Mutations in a minibinder designed against a serine/threonine protein phosphatase

The target is a serine/threonine protein phosphatase from Thermanaerovibrio velox.

Target sequence: MRCGGSQIVGARRYQEDAFGYGEGPNLYGAVADGMGGMLMGAEASRIAVEAAMGALRGGGTPLQAVMRAQEDVQSWARGLGILGLTGTTLSVAAVDLSCGLLDWASVGDSRIYLFRRGGSMELLSRDHTVAEAVRASGGDPASLGAEGDLITSFIGIEELAEISIPEEPVRLEKGDVVLLVSDGVHRVLSPAEMAALMDREDPASALMWAVSSKGIKRQDNATAVVLAI

Starting minibinder: GEEEVVEEAIDAMARAAGGDNEAFKEALRKIPIGNLKQVAIIAARQQFGDADELHRTRRENPDLSDAELLQKLLDVFLRLLEEREQ

Predicted structure:
């Protein structure tokens, strides 16, 4: 299976994550983690994923998909008078199967990982959180508690000033896996635990079972999309 | 002015998070004020759960400048902090 996705609601009342994936001349994937309360976060994440997947299927890049999602979420929020009160993370990846190149873009604290056939693992995206801002400025993010998780950029924000994109081209080889996850996965499973599941028949579902098996009392929404080369 | 409101909001968010982490404050100082008001709403949810009063404050004051809105959000945030600390 070249692509798949799965999610669980966890201990929340509502699912405010969204995801999409597709197969064509390319592989495409998107994960969004909505925020806003009163189901506004669920609508923001859904709109962002629909905009991103539409852009990708139309031949756009992951960066263009992020920008389309920003436009659509802002337009929707403005129409309801809630601009600035809702938003979503968005992580987007596209693999050009003809040349084996991965492109991606990420806003917020959902993540994009690359697992190589040889066993190495790499976090490709940069979180937009206070902890990451502290680390980037030379500070020690371990000095922060839960406040380090405060998100500092998201789709729907007034000025989308931070977008995580590749610094250089990423070439994939057969057996590599690109994983997109919301924080309900990556705050619960280590990279090693995630890597151990990438060779399963349905890695996205296996990740959901692994998250559930941790028995976290206040388990967040958790979502994964897998693009297997 | 605007700089004072921004600093008070950052101090309030740091106080909610446990008090005196200068690295936390410095990270927030780099955020444009237009974005900071939105980040403050997210922070309030993390600290207090329900942010209905903050949503209502935004909806009821559509014409405020960024600094004016941030000041109103700060007032709400400080009230919630006082209630939690009792």
């Amino acid at each position: 299976m070249r692509c798949g996705g799965s999610q669980i609601v966890g201990a929340r009342r509502y699912q405010e994550d969204a995801f999409g994936y597709g197969e064509g001349p390319n592989l495409y994937g998107a994960v969004a983690d909505g925020m806003g309360g009163m189901l506004m976060g669920a609508e923001a994440s859904r709109i962002a994923v629909e905009a991103a997947m539409g852009a990708l299927r139309g031949g756009g890049t992951p960066l263009q998909a992020v920008m389309r999602a920003q436009e659509d979420v802002q337009s929707w929020a403005r129409g309801l008078g809630i601009l600035g009160l809702t938003g979503t993370t968005l992580s987007v990846a596209a693999v050009d199967l003809s040349c084996g190149l991965l492109d991606w873009a990420s806003v917020g604290d959902s993540r994009i990982y690359l697992f190589r056939r040889g066993g190495s693992m790499e976090l490709l995206s940069r979180d937009h959180t206070v902890a990451e801002a502290v680390r980037a400025s030379g500070g020690d993010p371990a000095s922060l508690g839960a406040e380090g998780d405060l998100i500092t950029s998201f789709i729907g924000i007034e000025e989308l000033a931070e977008i995580s994109i590749p610094e250089e081209p990423v070439r994939l080889e057969k057996g590599d896996v690109v994983l997109l996850v919301s924080d309900g996965v990556h705050r619960v499973l280590s990279p090693a635990e995630m890597a151990a599941l990438m060779d399963r028949e349905d890695p996205a579902s296996a990740l959901m079972w692994a998250v559930s098996s941790k028995g976290i009392k206040r388990q967040d929404n958790a979502t994964a999309v897998v693009l297997a080369i | 002015g605007e700089e004072e409101v921004v600093e008070e909001a950052i101090d309030a968010m740091a106080r909610a998070a446990g008090g005196d982490n200068e690295a936390f404050k410095e990270a927030l100082r780099k955020i444009p004020i237009g974005n900071l008001k939105q980040v403050a709403i997210i922070a309030a949810r993390q600290q207090f759960g329900d942010a209905d009063e903050l949503h209502r404050t935004r909806r009821e004051n559509p014409d405020l400048s960024d600094a004016e809105l941030l000041q109103k959000l700060l007032d709400v945030f400080l009230r919630l902090l006082e209630e939690r600390e009792q």

All structures here are computational models, and the effects on binding are predictions that no experiment has checked.

The first variant, A27F, has much weaker predicted binding than the starting design, which stays as the reference. Ala27, in the binder's second helix, only grazes the target's Val130, Ala133 and Val134. With phenylalanine there, the complex cannot be modeled with confidence, perhaps because a gap that holds a methyl group has no room for a ring.

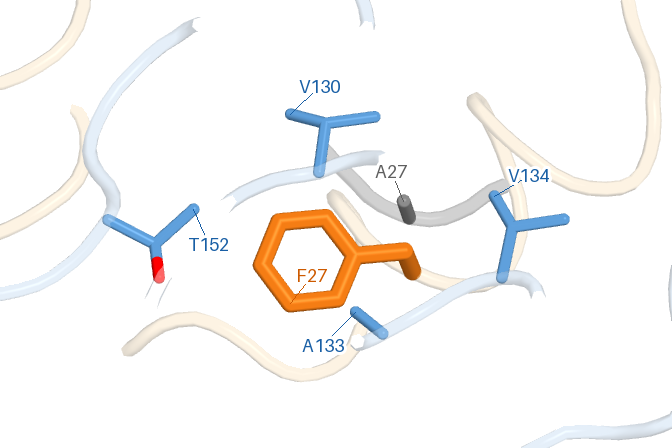
A27F beside target Val130, Ala133, Val134 and Thr152, with the old side chain gray, the new one orange and target residues blue. Throughout, dashed lines are the polar contacts of just the one model drawn; the discussion ignores those that don't recur across predictions.

N35Y also comes out far behind in the prediction. Asn35, in the binder's third helix, rests against target Ile157 and hydrogen-bonds to the backbone of target Glu159. Tyrosine yields no reliable placement of the binder. A short amide probably suits this close approach to a target loop better than a bulky ring does.

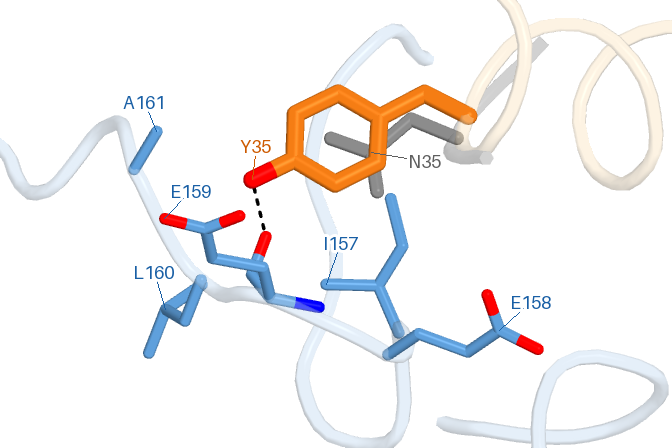
N35Y with the target segment from Ile157 to Ala161.

With Q46R, predicted affinity decreases. Gln46, further along the third helix, makes only marginal contact with target Asp149 and Leu150. Arginine forms salt bridges with target Asp109 and Asp183 and lies against Ile151, while binder Asn21 gains a hydrogen bond to target Ser143. These additions do not account for the decline, although the cost of stripping water from charged groups may offset them.

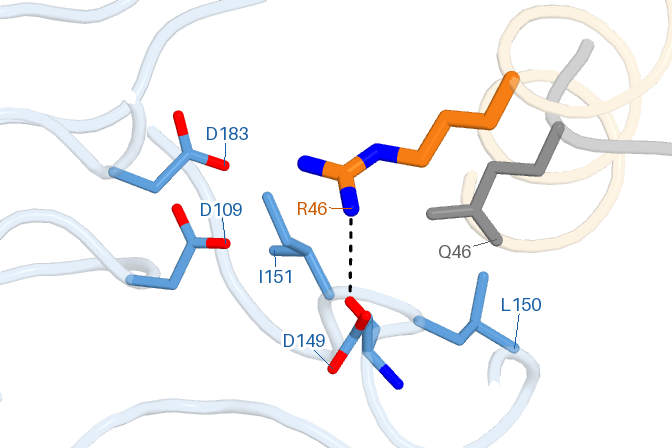
Q46R with target Asp109, Asp149, Leu150, Ile151 and Asp183.

N35H is markedly inferior by the score. As with tyrosine, no trustworthy complex emerges to replace the one in which binder Asn35 meets target Ile157 and Glu159. Histidine can donate and accept hydrogen bonds, so polarity alone appears insufficient here.

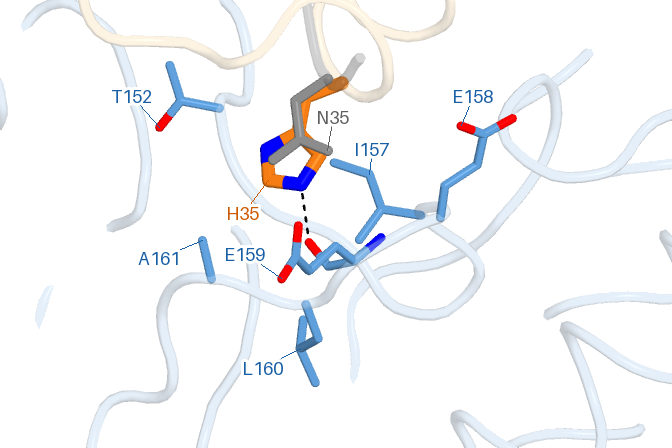
N35H with target Thr152 and the segment from Ile157 to Ala161.

P62R improves predicted binding and becomes the reference. Pro62 lies in a binder loop and has no consistent contact with the target. Arginine just reaches target Gly81, while binder Ile42 loses its contact with target Met35. The contacts do not explain the gain. Added positive charge facing an acidic target, or a less constrained loop, may contribute.

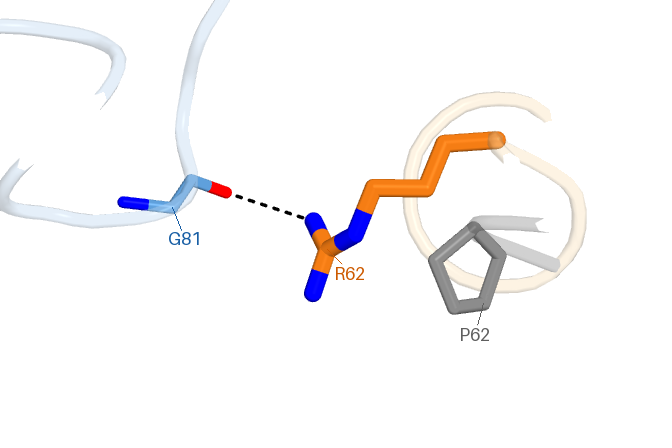
P62R near target Gly81.

For N35R, predicted binding is far weaker. In the reference, binder Asn35 sits against target Ile157 and Glu159 and keeps its backbone hydrogen bond to the latter. Arginine might seem a natural partner for the nearby glutamates, but the resulting model is unreliable. Tyrosine, histidine and arginine are all larger than asparagine, which suggests that space is limited.

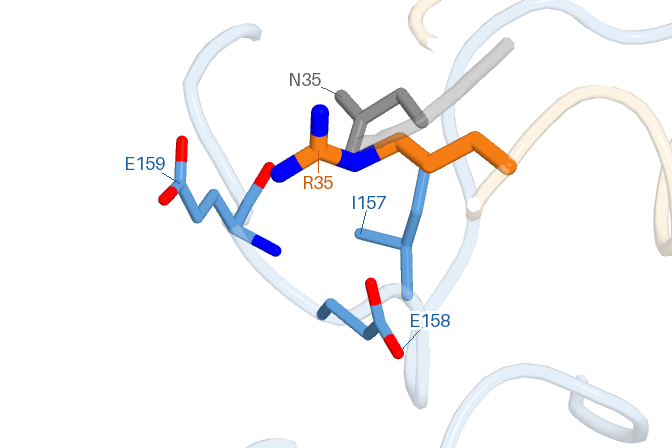
N35R with target Ile157, Glu158 and Glu159.

Q46H greatly reduces predicted binding. In the current reference, binder Gln46 hydrogen-bonds to the backbone of target Ala146, whereas histidine merely brushes Ala146 and Glu147. The rigid ring may be unable to place a polar group where the flexible amide does.

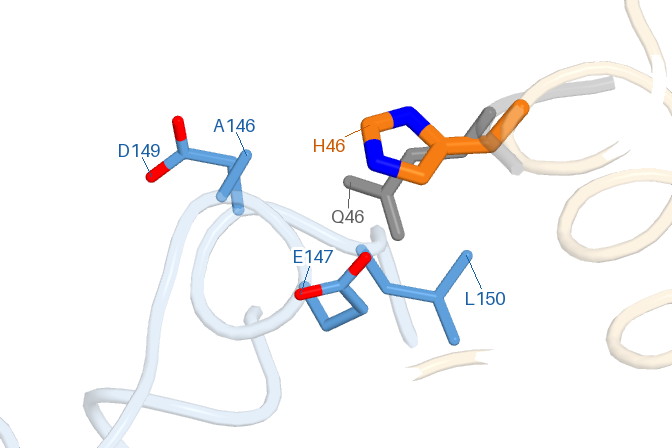
Q46H with target Ala146, Glu147, Asp149 and Leu150.

G34N comes out behind the reference in the prediction. Gly34, early in the binder's third helix, hardly meets target Glu158, and asparagine presses against that residue without forming a hydrogen bond. The lack of a side chain may be what lets the helix sit close to this loop.

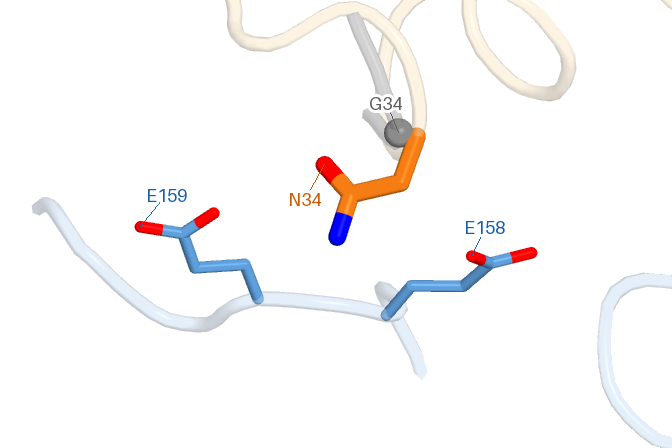
G34N beside target Glu158 and Glu159.

Predicted affinity decreases sharply with Q46I. Isoleucine packs against target Leu150 but cannot make the glutamine's hydrogen bond to the Ala146 backbone. Binder Gln38 also loses its bond to the backbone of target Gly156. The new hydrophobic contact seems a poor exchange, and the branched side chain may shift the helix.

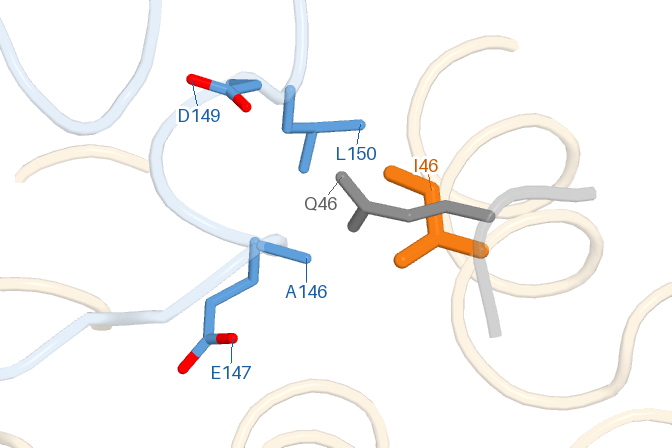
Q46I with target Ala146, Glu147, Asp149 and Leu150.

F24Y is superior by the score and joins P62R in the reference. Phe24, in the binder's second helix, lies against target Val130, Leu144, Glu147 and Leu150. Tyrosine keeps these contacts except the one with Leu150 and shows no new hydrogen bond, so the cause of the gain is unclear. A hydroxyl-bearing ring may better suit a patch where nonpolar residues border a glutamate.

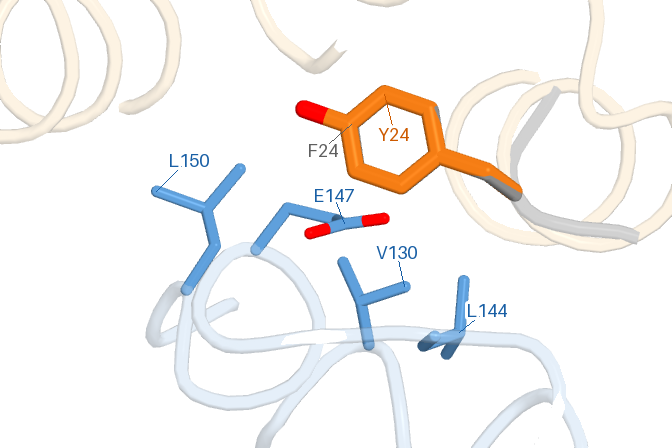
F24Y with target Val130, Leu144, Glu147 and Leu150.

Q46Y falls far behind in the prediction. Binder Tyr46 gives up the hydrogen bond to the backbone of target Ala146, forms one to the backbone of Asp149, and rests on Asp149 and Leu150. As with arginine, plausible new contacts accompany a loss, so they are a poor guide at this position.

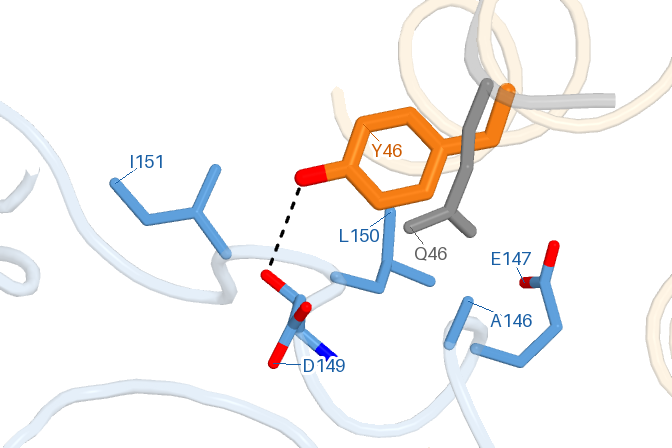
Q46Y with target Ala146, Glu147 and Asp149 to Ile151.

With R45Y, predicted affinity increases, and the mutation is carried forward with P62R and F24Y. Arg45, in the binder's third helix, contacts target Gly36, while tyrosine covers both Gly36 and Gly37. Glycines leave the backbone exposed, offering a surface on which a flat ring can lie. Binder Ile42 also gains contact with target Met38, and binder His55 now hydrogen-bonds to the backbone of target Gly37 and touches target Leu39. The gain may therefore reflect a closer fit along this whole loop.

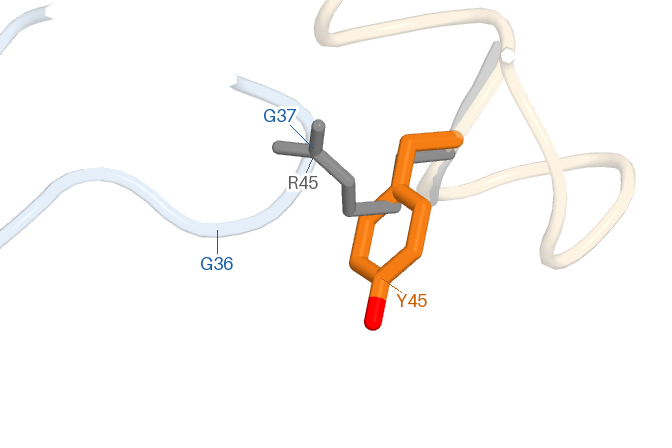
R45Y against target Gly36 and Gly37.

N21S weakens predicted binding. Asn21, in the loop between the binder's first two helices, hydrogen-bonds to the backbone of target Ser143. Serine loses this bond, probably because it is too short, and only skims target Leu144. A new contact between binder Ala27 and target Val130 does not appear to compensate.

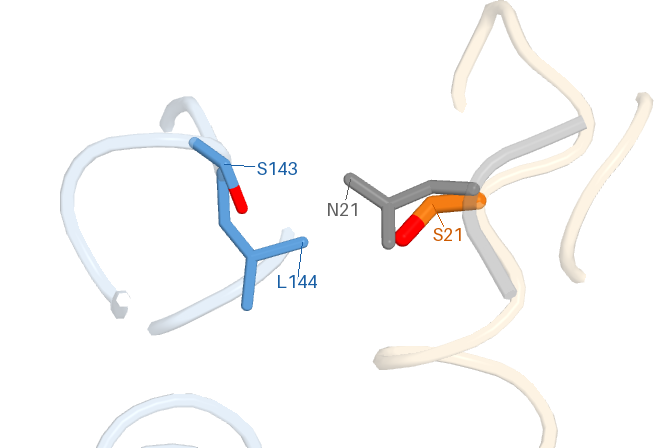
N21S with target Ser143 and Leu144.

K37H leaves predicted binding essentially unchanged and is not adopted. Lys37, in the binder's third helix, forms a salt bridge with target Glu158, whereas histidine makes no lasting contact. The bridge seems to contribute little, as is common for ion pairs exposed to water.

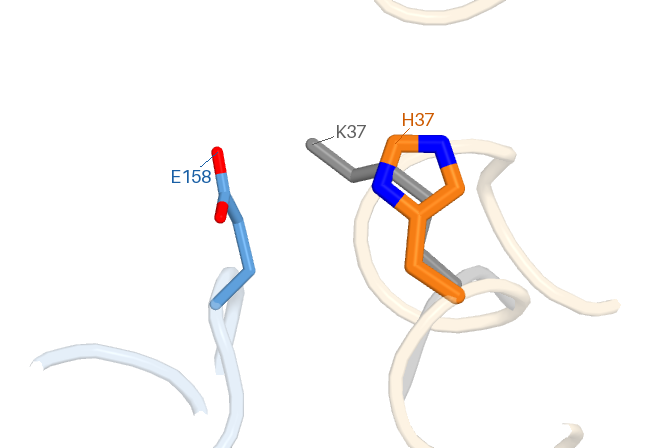
K37H near target Glu158.

Q38V is far inferior by the score. Binder Gln38, also in the third helix, lies against target Gly84, Phe154 and Ile157 and hydrogen-bonds to the backbone at Gly156 and Glu158. Valine touches target Met38, Gly84 and Phe154 but has no amide to make those bonds, the likely cause of the loss. Elsewhere, binder Pro32 gains contact with target Glu159, and binder His55 loses contact with target Leu39.

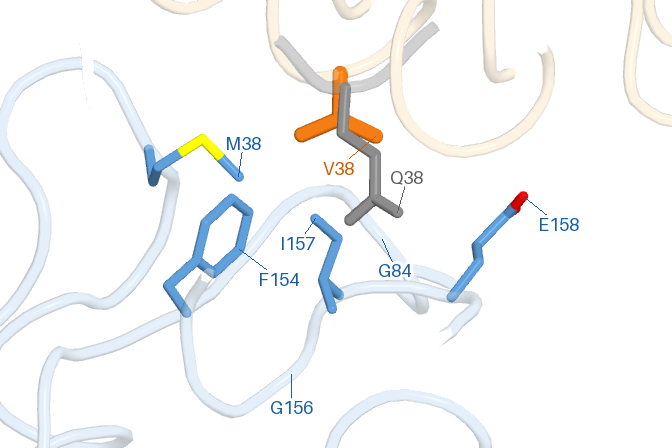
Q38V with target Met38, Gly84, Phe154 and Gly156 to Glu158.

Q46K gives much weaker predicted binding. In this reference, binder Gln46 again only grazes target Asp149 and Leu150. Lysine lies against Leu150 without finding a salt bridge. Every replacement at this position falls behind whether or not the glutamine's hydrogen bond to Ala146 is present in the reference, so that bond cannot be the whole explanation.

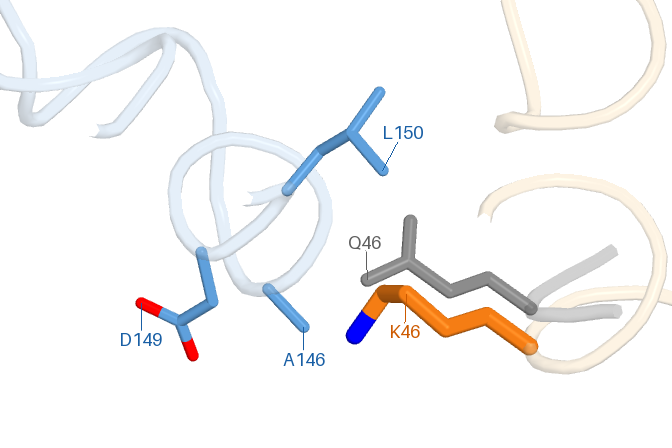
Q46K with target Ala146, Asp149 and Leu150.

Predicted binding is greatly reduced by A17H. Ala17, in the binder's first helix, sits against target Glu147, and histidine contacts the same residue without adding a polar bond. The contact pattern offers no explanation, though crowding by the larger side chain is possible.

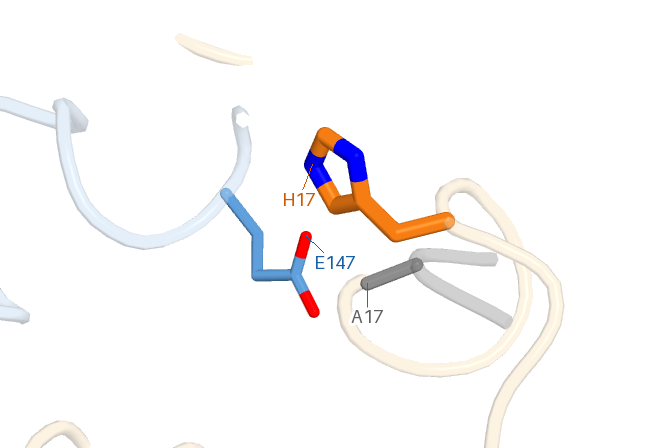
A17H beside target Glu147.

A43M produces a large decrease in predicted affinity. Both Ala43, in the binder's third helix, and the methionine replacing it touch target Leu150, but the neighboring contacts change. Binder Ile42 loses target Met38 and Leu150, and binder Gln38 trades packing against target Phe154 for packing against Glu158. The longer side chain probably pushes the helix out of its close fit.

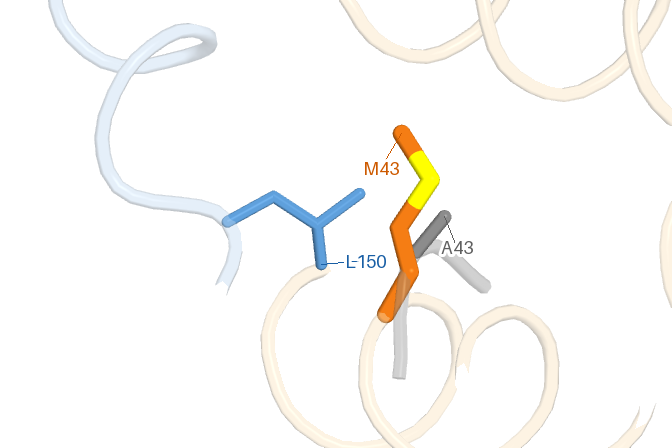
A43M against target Leu150.

The best design overall combines F24Y+R45Y+P62R. It comes out far ahead of the starting design in the prediction, and its interface is modeled with confidence.

Final minibinder: GEEEVVEEAIDAMARAAGGDNEAYKEALRKIPIGNLKQVAIIAAYQQFGDADELHRTRRENRDLSDAELLQKLLDVFLRLLEEREQ

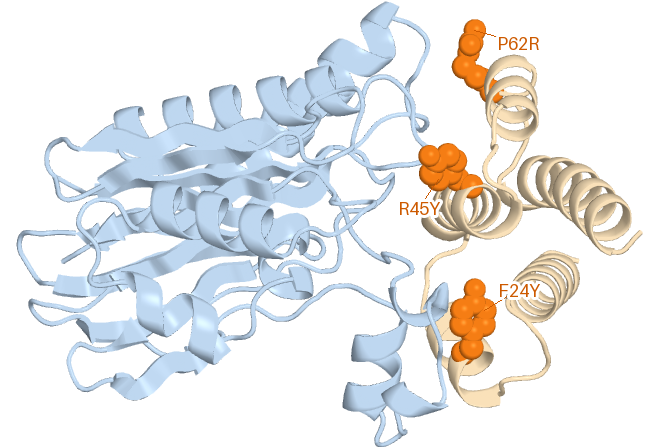
The whole final complex, with the target pale blue, the binder pale orange and the side chains that differ from the start shown as orange spheres.

The predictions favor a binder whose third helix fits closely against the target's loops. Binder Val39, Ile42 and Ala43 supply nonpolar contact with target Leu150, and Ile42 also reaches target Met35, Met38 and Phe154. Binder Asn35 and Gln38 bond to the target backbone between Gly156 and Glu159, and Asn21 to that of Ser143. Amides of the right length are preferred at these sites. Glutamine is also favored at binder position 46, for reasons the contacts leave open.

Tyrosine is favored at binder position 24, against target Val130, Leu144 and Glu147, and at position 45, over the target's glycine pair. Arginine is preferred to proline at position 62 despite little direct contact. Binder His55, Arg58 and Arg59 extend the modeled interface over target Leu85, but, like Val39 and Ile42, they are not tested by mutation.

The predictions argue against enlarging binder Ala17, Ala27, Gly34, Asn35 or Ala43, and against shortening Asn21 or Gln38. They give little reason to pursue salt bridges for their own sake, since predicted binding falls when Arg46 adds them and holds steady when the one from Lys37 is removed. On this target, they favor small side chains at close approaches, amides that reach exposed backbone, and tyrosines where there is room for a ring.